# Variants of a minibinder against a FecR domain protein

The target is a FecR protein domain-containing protein from Betaproteobacteria.

Target sequence: MKIISRWFFIALLPIASAFAESSETVGHIQTLQGQAFIQRAGTTLPAAIGAELRKSDQIRTGKPAAVGIVLTDDTTISLGSNSELSLSDYAFEPKQSKFALSLKMIKGTFSYITGQIVKLSPDSARIQTPDATIAVRGTKLLVEIKD

Starting binder sequence: DLDFDFEEVAQMVKLVDPSGRVLYIYAFSDDDEDTPLEGVRPVPAPREEFRRFFDRAQELLDALRRALQ

Co-folded model of the target and the binder:
Amino acid sequence: MKIISRWFFIALLPIASAFAESSETVGHIQTLQGQAFIQRAGTTLPAAIGAELRKSDQIRTGKPAAVGIVLTDDTTISLGSNSELSLSDYAFEPKQSKFALSLKMIKGTFSYITGQIVKLSPDSARIQTPDATIAVRGTKLLVEIKD
Amino acid sequence: DLDFDFEEVAQMVKLVDPSGRVLYIYAFSDDDEDTPLEGVRPVPAPREEFRRFFDRAQELLDALRRALQ
């Protein structure tokens, strides 16, 4: 009599496919010229067009360089050469009335165009620089920080 | 319109800290002339400094335009 074993059922695969927590994505790099990098939790990643950005990422540019960023609320930011930007805080959940935009412009040159966070909840948006905090109310800014 | 127009600047701010670091802020408002800067007492940025910066910012403006296409 032949013994039949039935033990091939464990393809329970664990690839807990690390669902990148989609709630952590705050925007992406739309355009890129020259060298740029994403600093994330002590790790340096090369910037690339389409790269997803997360809360607390810092973006740095070399010289010459230009980076265009679009956030999920349509906030648009460009970084020129020798620039450093931190995405210090971000939330865009209009159905739950959760709005936050905190940018830190550390050095360099920047452009900023208002997205939905400022339009819907202007008190939820701040741009910090080494010397001042900007309460964003307008539609567009150009900022330069010269060391 | 998403273009930055030199003549539409509503506020030009310059801050110089004691270390010699300089902050320039140029605000373009299409609906509201009052774009407040909180926590500082700025001086007006000279228009000639704005012209020079605006001319240098072409790469940054080009990147912005591509980001918004």

Every structure and binding outcome here is predicted by computation, and none has been measured.

1. Q: What happens to predicted binding if we go with R21L/L68Y? A: It gets weaker, so the start remains the working design. Arg21, on the binder's second strand, lies against target Pro130 and Ile145 and forms a salt bridge with Asp147; leucine only grazes target Lys146. Binder Tyr68 gives the helix new contacts with target Gln30 and Val70, apparently too little to compensate.

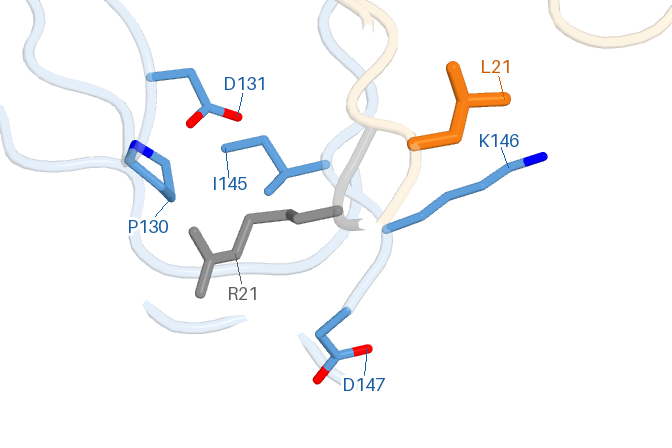
R21L, with the old side chain gray, the new one orange, and target Pro130, Asp131, Ile145, Lys146 and Asp147 blue. Only one of the repeated predictions is pictured each time, with dashes for its possible hydrogen bonds; the discussion ignores those that don't recur across predictions.

2. Q: Would the F54V variant be a stronger or a weaker candidate? A: Far weaker, the prediction says. Phe54, in the binder's helix, rests on target Leu142, and with valine the binder cannot be placed reliably. A small, branched side chain probably underfills this spot and suits a helix less well.

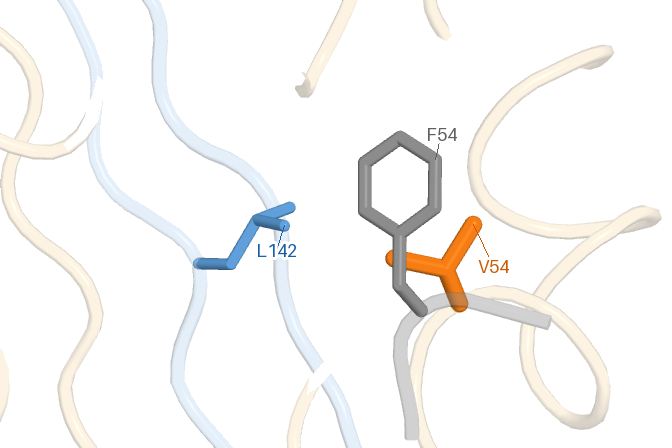
F54V beside target Leu142.

3. Q: Should I prioritize F28I when choosing which binders to make? A: No, predicted binding falls. On the second strand, isoleucine keeps the backbone hydrogen bonds to target Thr139 and Lys140 but lacks the ring's packing against Lys140. Binder Phe4 also leaves target Ser111. Backbone pairing seems to be only part of this position's job.

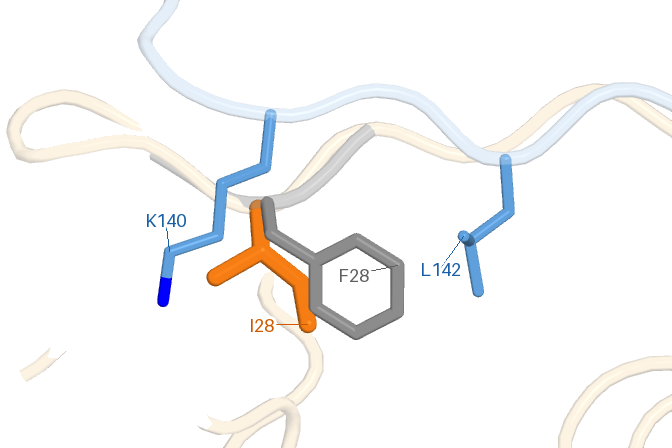
F28I beside target Lys140 and Leu142.

4. Q: If we swap in S29H/D30Q/D32V, does the binder hold onto the target any differently? A: Yes, it is predicted to hold on better, and all three loop changes enter the working design. Binder His29 hydrogen-bonds to target Thr139, which serine only brushed, and position 30 moves from Thr139 to target Arg137. Binder Val32 meets target Ile134 and Leu141, a hydrophobic patch where aspartate made no lasting contact. Backbone pairing also rearranges, joining binder Glu33, Thr35 and Leu37 to target Ala135, Thr133 and Asp131. No single change can take the credit.

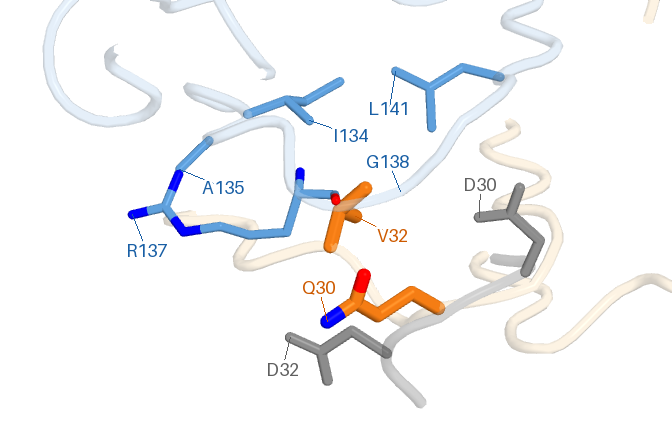
D32V and D30Q near target Ile134, Arg137 and Leu141, with the old binder overlaid on the new pose.

5. Q: Might the F4Y/Y24W variant be expected to bind more poorly? A: Yes, poorer binding is expected. Binder Phe4, in the opening loop, nestles among target Ser111, Ile113, Lys140 and Leu142. Tyrosine loses both hydrophobic partners, perhaps because its hydroxyl is hard to bury. On the second strand, binder Trp24 keeps the same contacts with target Glu144, though it may share the blame.

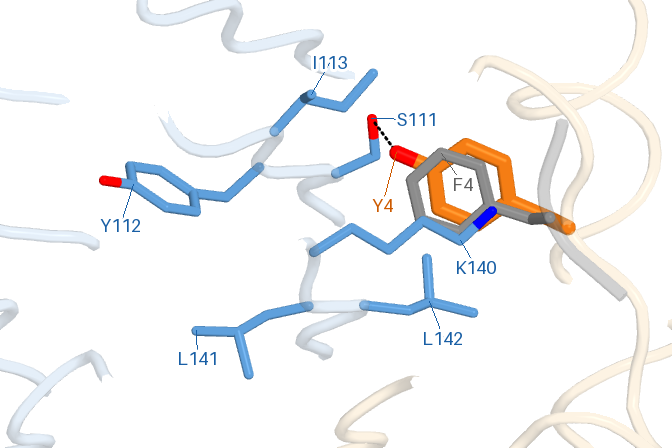
F4Y among target Ser111, Ile113, Lys140 and Leu142.

6. Q: What happens to predicted binding with Y26L/V40M? A: It improves, and the working design takes both changes. Binder Leu26, on the second strand, pairs with and leans against target Leu142 as tyrosine did. Binder Met40, in a loop, touches target Asp131 as valine did. These unchanged contacts do not explain the gain.

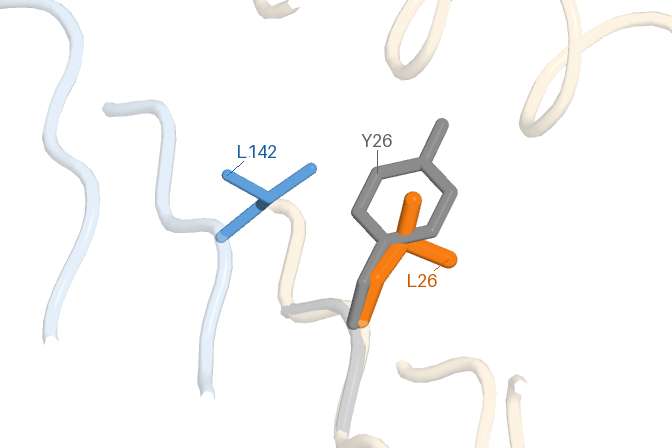
Y26L beside target Leu142.

7. Q: Would H29S make a stronger or a weaker candidate? A: Neither; it is predicted to be about equivalent, and the working design keeps His29. Serine trades the hydrogen bond to target Thr139 for contact with Gly138. That bond therefore looks dispensable, suggesting that the gain in variant 4 owed more to the other two changes.

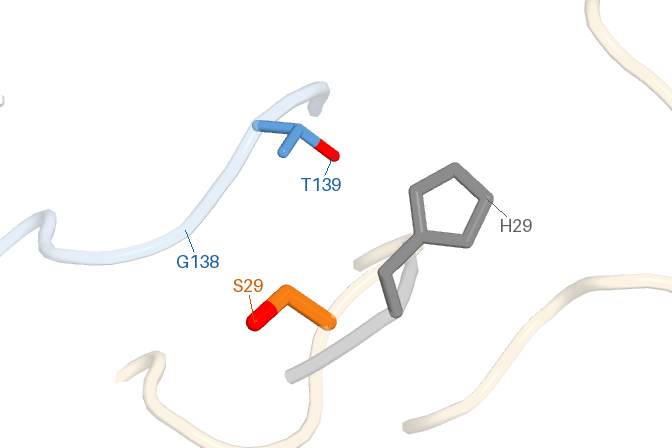
H29S beside target Gly138 and Thr139.

8. Q: Should I prioritize L23K/F28I? A: No, predicted binding falls sharply. Binder Leu23, on the second strand, touches target Thr129 and Asp131. Lysine forms a salt bridge with Asp131, but the binder shifts and its Arg21 loses its own bridge there. Binder Ile28 gives up phenylalanine's backbone pairing and its packing along target Lys140 to Leu142. F28I was already unfavorable alone, so the lysine's share is unclear.

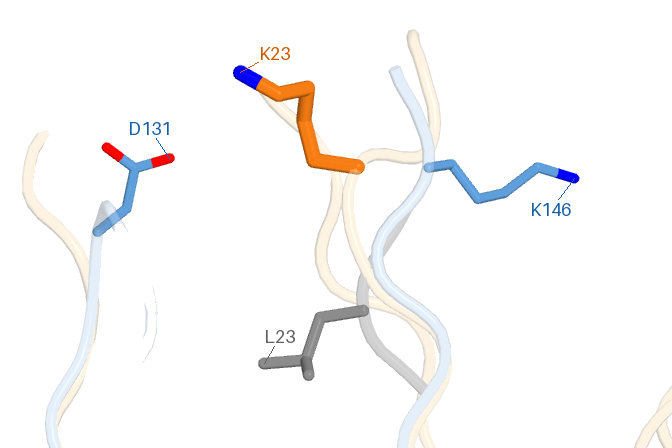
L23K near target Asp131 and Lys146, with the old binder overlaid on the new pose.

9. Q: If we swap in D34V, does the binder's hold change? A: Yes, the modelled hold is better, and Val34 joins the working design. On the third strand, aspartate only skims target Thr133, and valine only skims Ala132 and Thr133, so contacts explain little. Valine favors strands and may steady this stretch for backbone pairing.

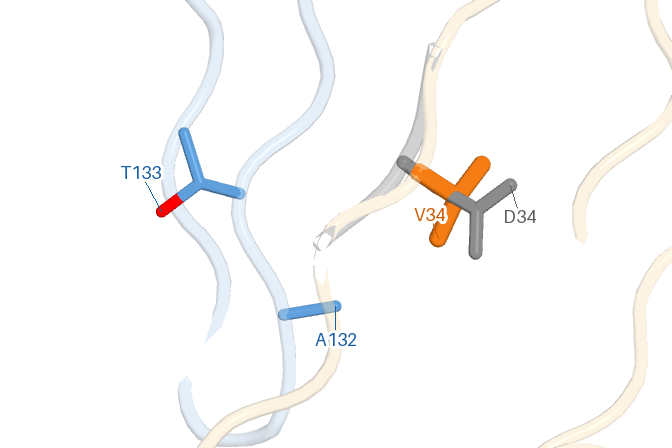
D34V beside target Ala132 and Thr133.

10. Q: Might F54T be expected to bind more poorly? A: Yes, weaker binding is expected. Threonine still reaches target Leu142 from the helix, but contacts vanish elsewhere, including binder Phe28 with target Leu141 and binder Leu60 with target Ser78. Together with variant 2, this suggests that the large ring supports the surrounding interface.

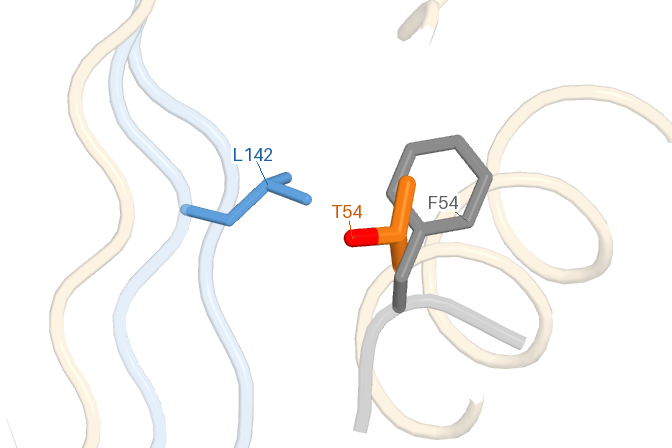
F54T beside target Leu142.

11. Q: What happens to predicted binding if we go with A27Y/V32W/F53K? A: It gets much weaker. Binder Tyr27, on the second strand, packs against target Leu141, which alanine hardly reached, and binder Trp32 spreads well beyond valine's patch. In the helix, binder Lys53 gains a salt bridge with target Glu144, but loses phenylalanine's contacts with Leu142 and Val143 and approaches the positive Lys146. Lost hydrophobic cover, repulsion or crowding could each outweigh the added contacts.

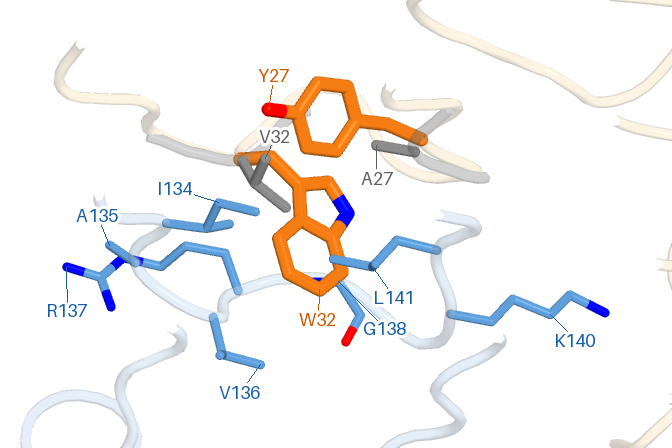
V32W and A27Y near target Ile134, Val136, Lys140 and Leu141.

12. Q: Would Q30P/L60M be a stronger or a weaker candidate? A: Neither; modelled binding is about the same, so the working design stands. Binder Pro30 loses glutamine's contacts with target Arg137 and Gly138, suggesting that they matter little. In the helix, binder Met60 covers much the same surface as leucine, including target Ser78, Leu79, Gly80 and Thr109, as befits a similar hydrophobic side chain.

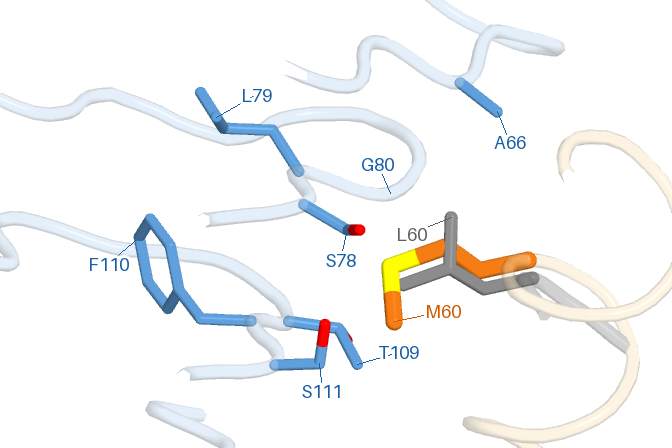
L60M near target Ser78, Leu79, Gly80, Thr109 and Phe110.

13. Q: Should L2Y/R21E/V32R be a priority to make? A: No, computed binding falls. Binder Glu21 puts a negative charge beside target Asp131, where arginine formed a salt bridge. Binder Arg32 brings charge to the hydrophobic patch, keeping target Leu141 but losing Ile134. Either could outweigh the new packing of Tyr2, in the binder's opening loop, against target Thr76 and Ile113.

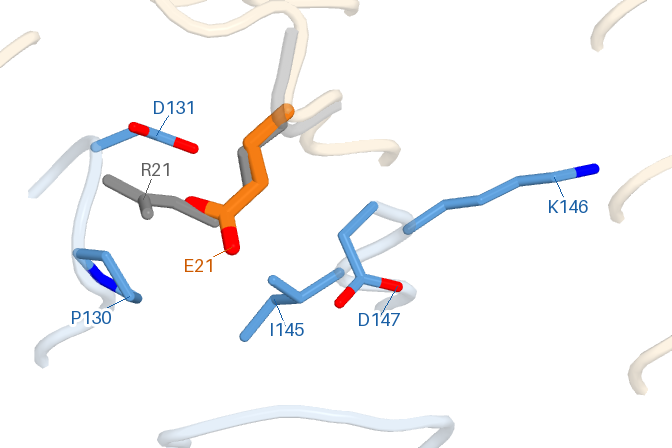
R21E near target Pro130, Asp131, Ile145 and Asp147.

14. Q: If we swap in L64A, does the binder hold on any differently? A: Not really; the prediction is much as before, and the working design keeps Leu64. Alanine still touches target Ala66 and Val67, and its backbone gains a hydrogen bond to Thr31. This helix position appears not to need a large side chain.

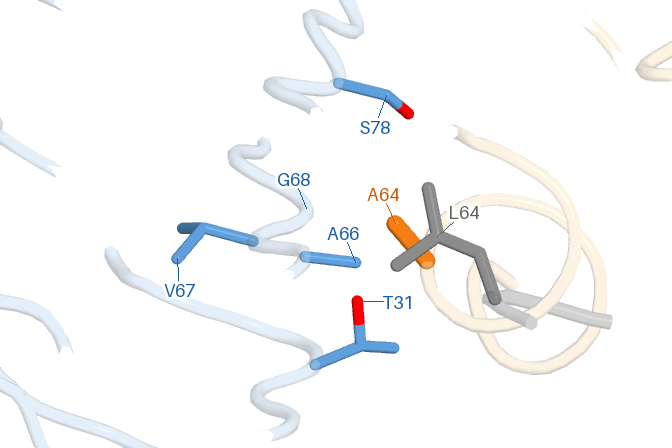
L64A near target Thr31, Ala66 and Val67.

15. Q: Might the V34H variant be expected to bind more poorly? A: Yes, it is predicted to. Histidine, like valine, makes only glancing contact, but binder Gln30 loses target Gly138 and binder Val32 loses target Ile134. With valine ahead of both histidine and aspartate, position 34 may act by shaping the third strand and the loop before it.

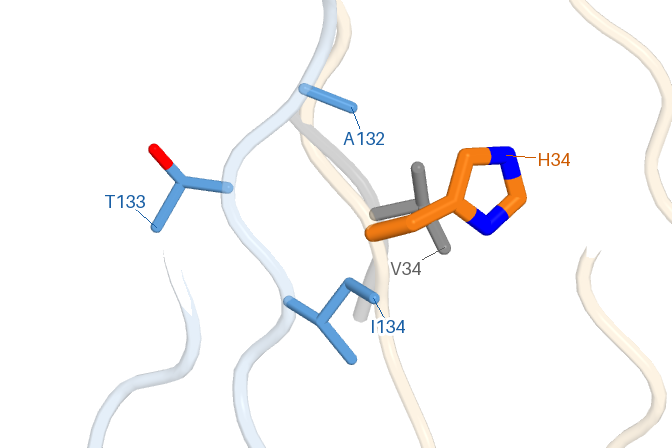
V34H beside target Ala132, Thr133 and Ile134.

16. Q: What happens to predicted binding with F4L/H29W? A: It weakens. Binder Leu4 retains target Lys140 and Leu142 but no longer reaches Ser111 or Ile113. Binder Trp29 exchanges the hydrogen bond to target Thr139 for packing against Lys140. Since that bond seemed dispensable, the lost ring at position 4 is a plausible cause, although tryptophan's bulk may contribute.

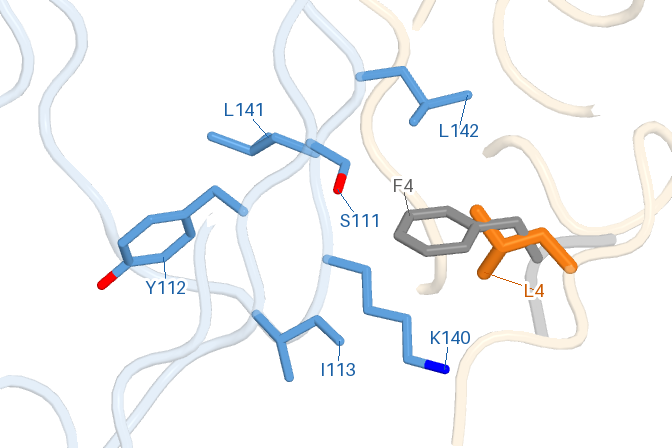
F4L among target Ser111, Ile113, Lys140 and Leu142.

17. Q: Would I25W/M40H be a stronger or a weaker candidate? A: Much weaker, by prediction. Binder Ile25, midway along the second strand, sits against target Ile134; tryptophan also reaches Thr129, Ala132 and Val143. Binder His40 adds a hydrogen bond to target Asp131. Meanwhile, binder Phe4 and Arg21 lose target Ser111 and Pro130, respectively. The contacts hardly explain so large a drop, though tryptophan may crowd the paired strands.

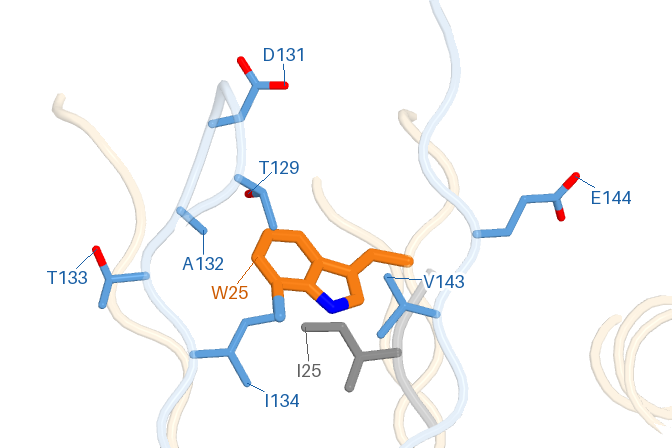
I25W among target Thr129, Ala132, Ile134 and Val143.

18. Q: Should I prioritize Y24K/I25N/L26M? A: No, predicted binding drops steeply. Binder positions 24 and 26 lose their backbone hydrogen bonds to target Glu144 and Leu142, and position 25 leaves target Ile134. All three now only brush the target. Asparagine is polar and a poor strand former, so it may loosen the pairing, but the changes cannot be separated.

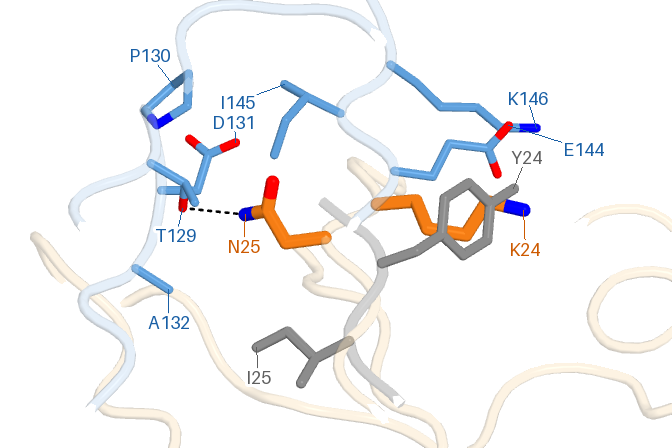
Y24K and I25N near target Glu144, Ile145 and Lys146, with the old binder overlaid on the new pose.

The best design overall is variant 9, which carries Y26L/S29H/D30Q/D32V/D34V/V40M. It is predicted to bind far better than the start, with a confidently modelled interface.

Final binder sequence: DLDFDFEEVAQMVKLVDPSGRVLYILAFHQDVEVTPLEGMRPVPAPREEFRRFFDRAQELLDALRRALQ

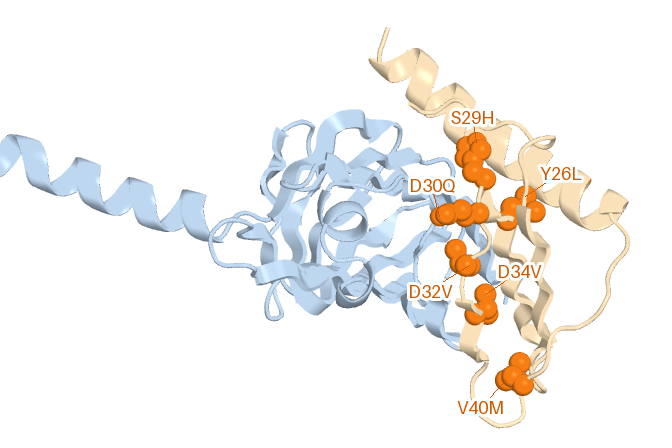
The final complex, with the target pale blue, the binder pale orange and side chains that differ from the start as orange spheres.

Against this target, the predictions favor a binder that pairs backbones along two stretches. Binder positions 22, 24, 26 and 28 pair with target Lys146, Glu144, Leu142 and Lys140, while binder positions 33, 35 and 37 pair with target Ala135, Thr133 and Asp131. Valine is preferred at binder position 34, probably for its strand preference.

Around that frame, they favor hydrophobic cover for target Leu142 and its neighbors. The case is clearest for binder Phe28 and Phe54, each changed alone. Combined changes also point to binder Phe4 and Phe53, to Leu26 together with Met40, to the medium-sized Ile25 and Val32 against target Ile134, and to a positive Arg21 near target Asp131. Binder positions 29, 30, 60 and 64 appear to allow some latitude.

The predictions disfavor replacing those phenylalanines, and they rank lower the variants that remove the charge at binder position 21 or put bulky or polar side chains at 25 and 32. Extra contacts and new salt bridges do not by themselves improve predicted binding; preserving the strand pairing and its hydrophobic packing seems to matter more.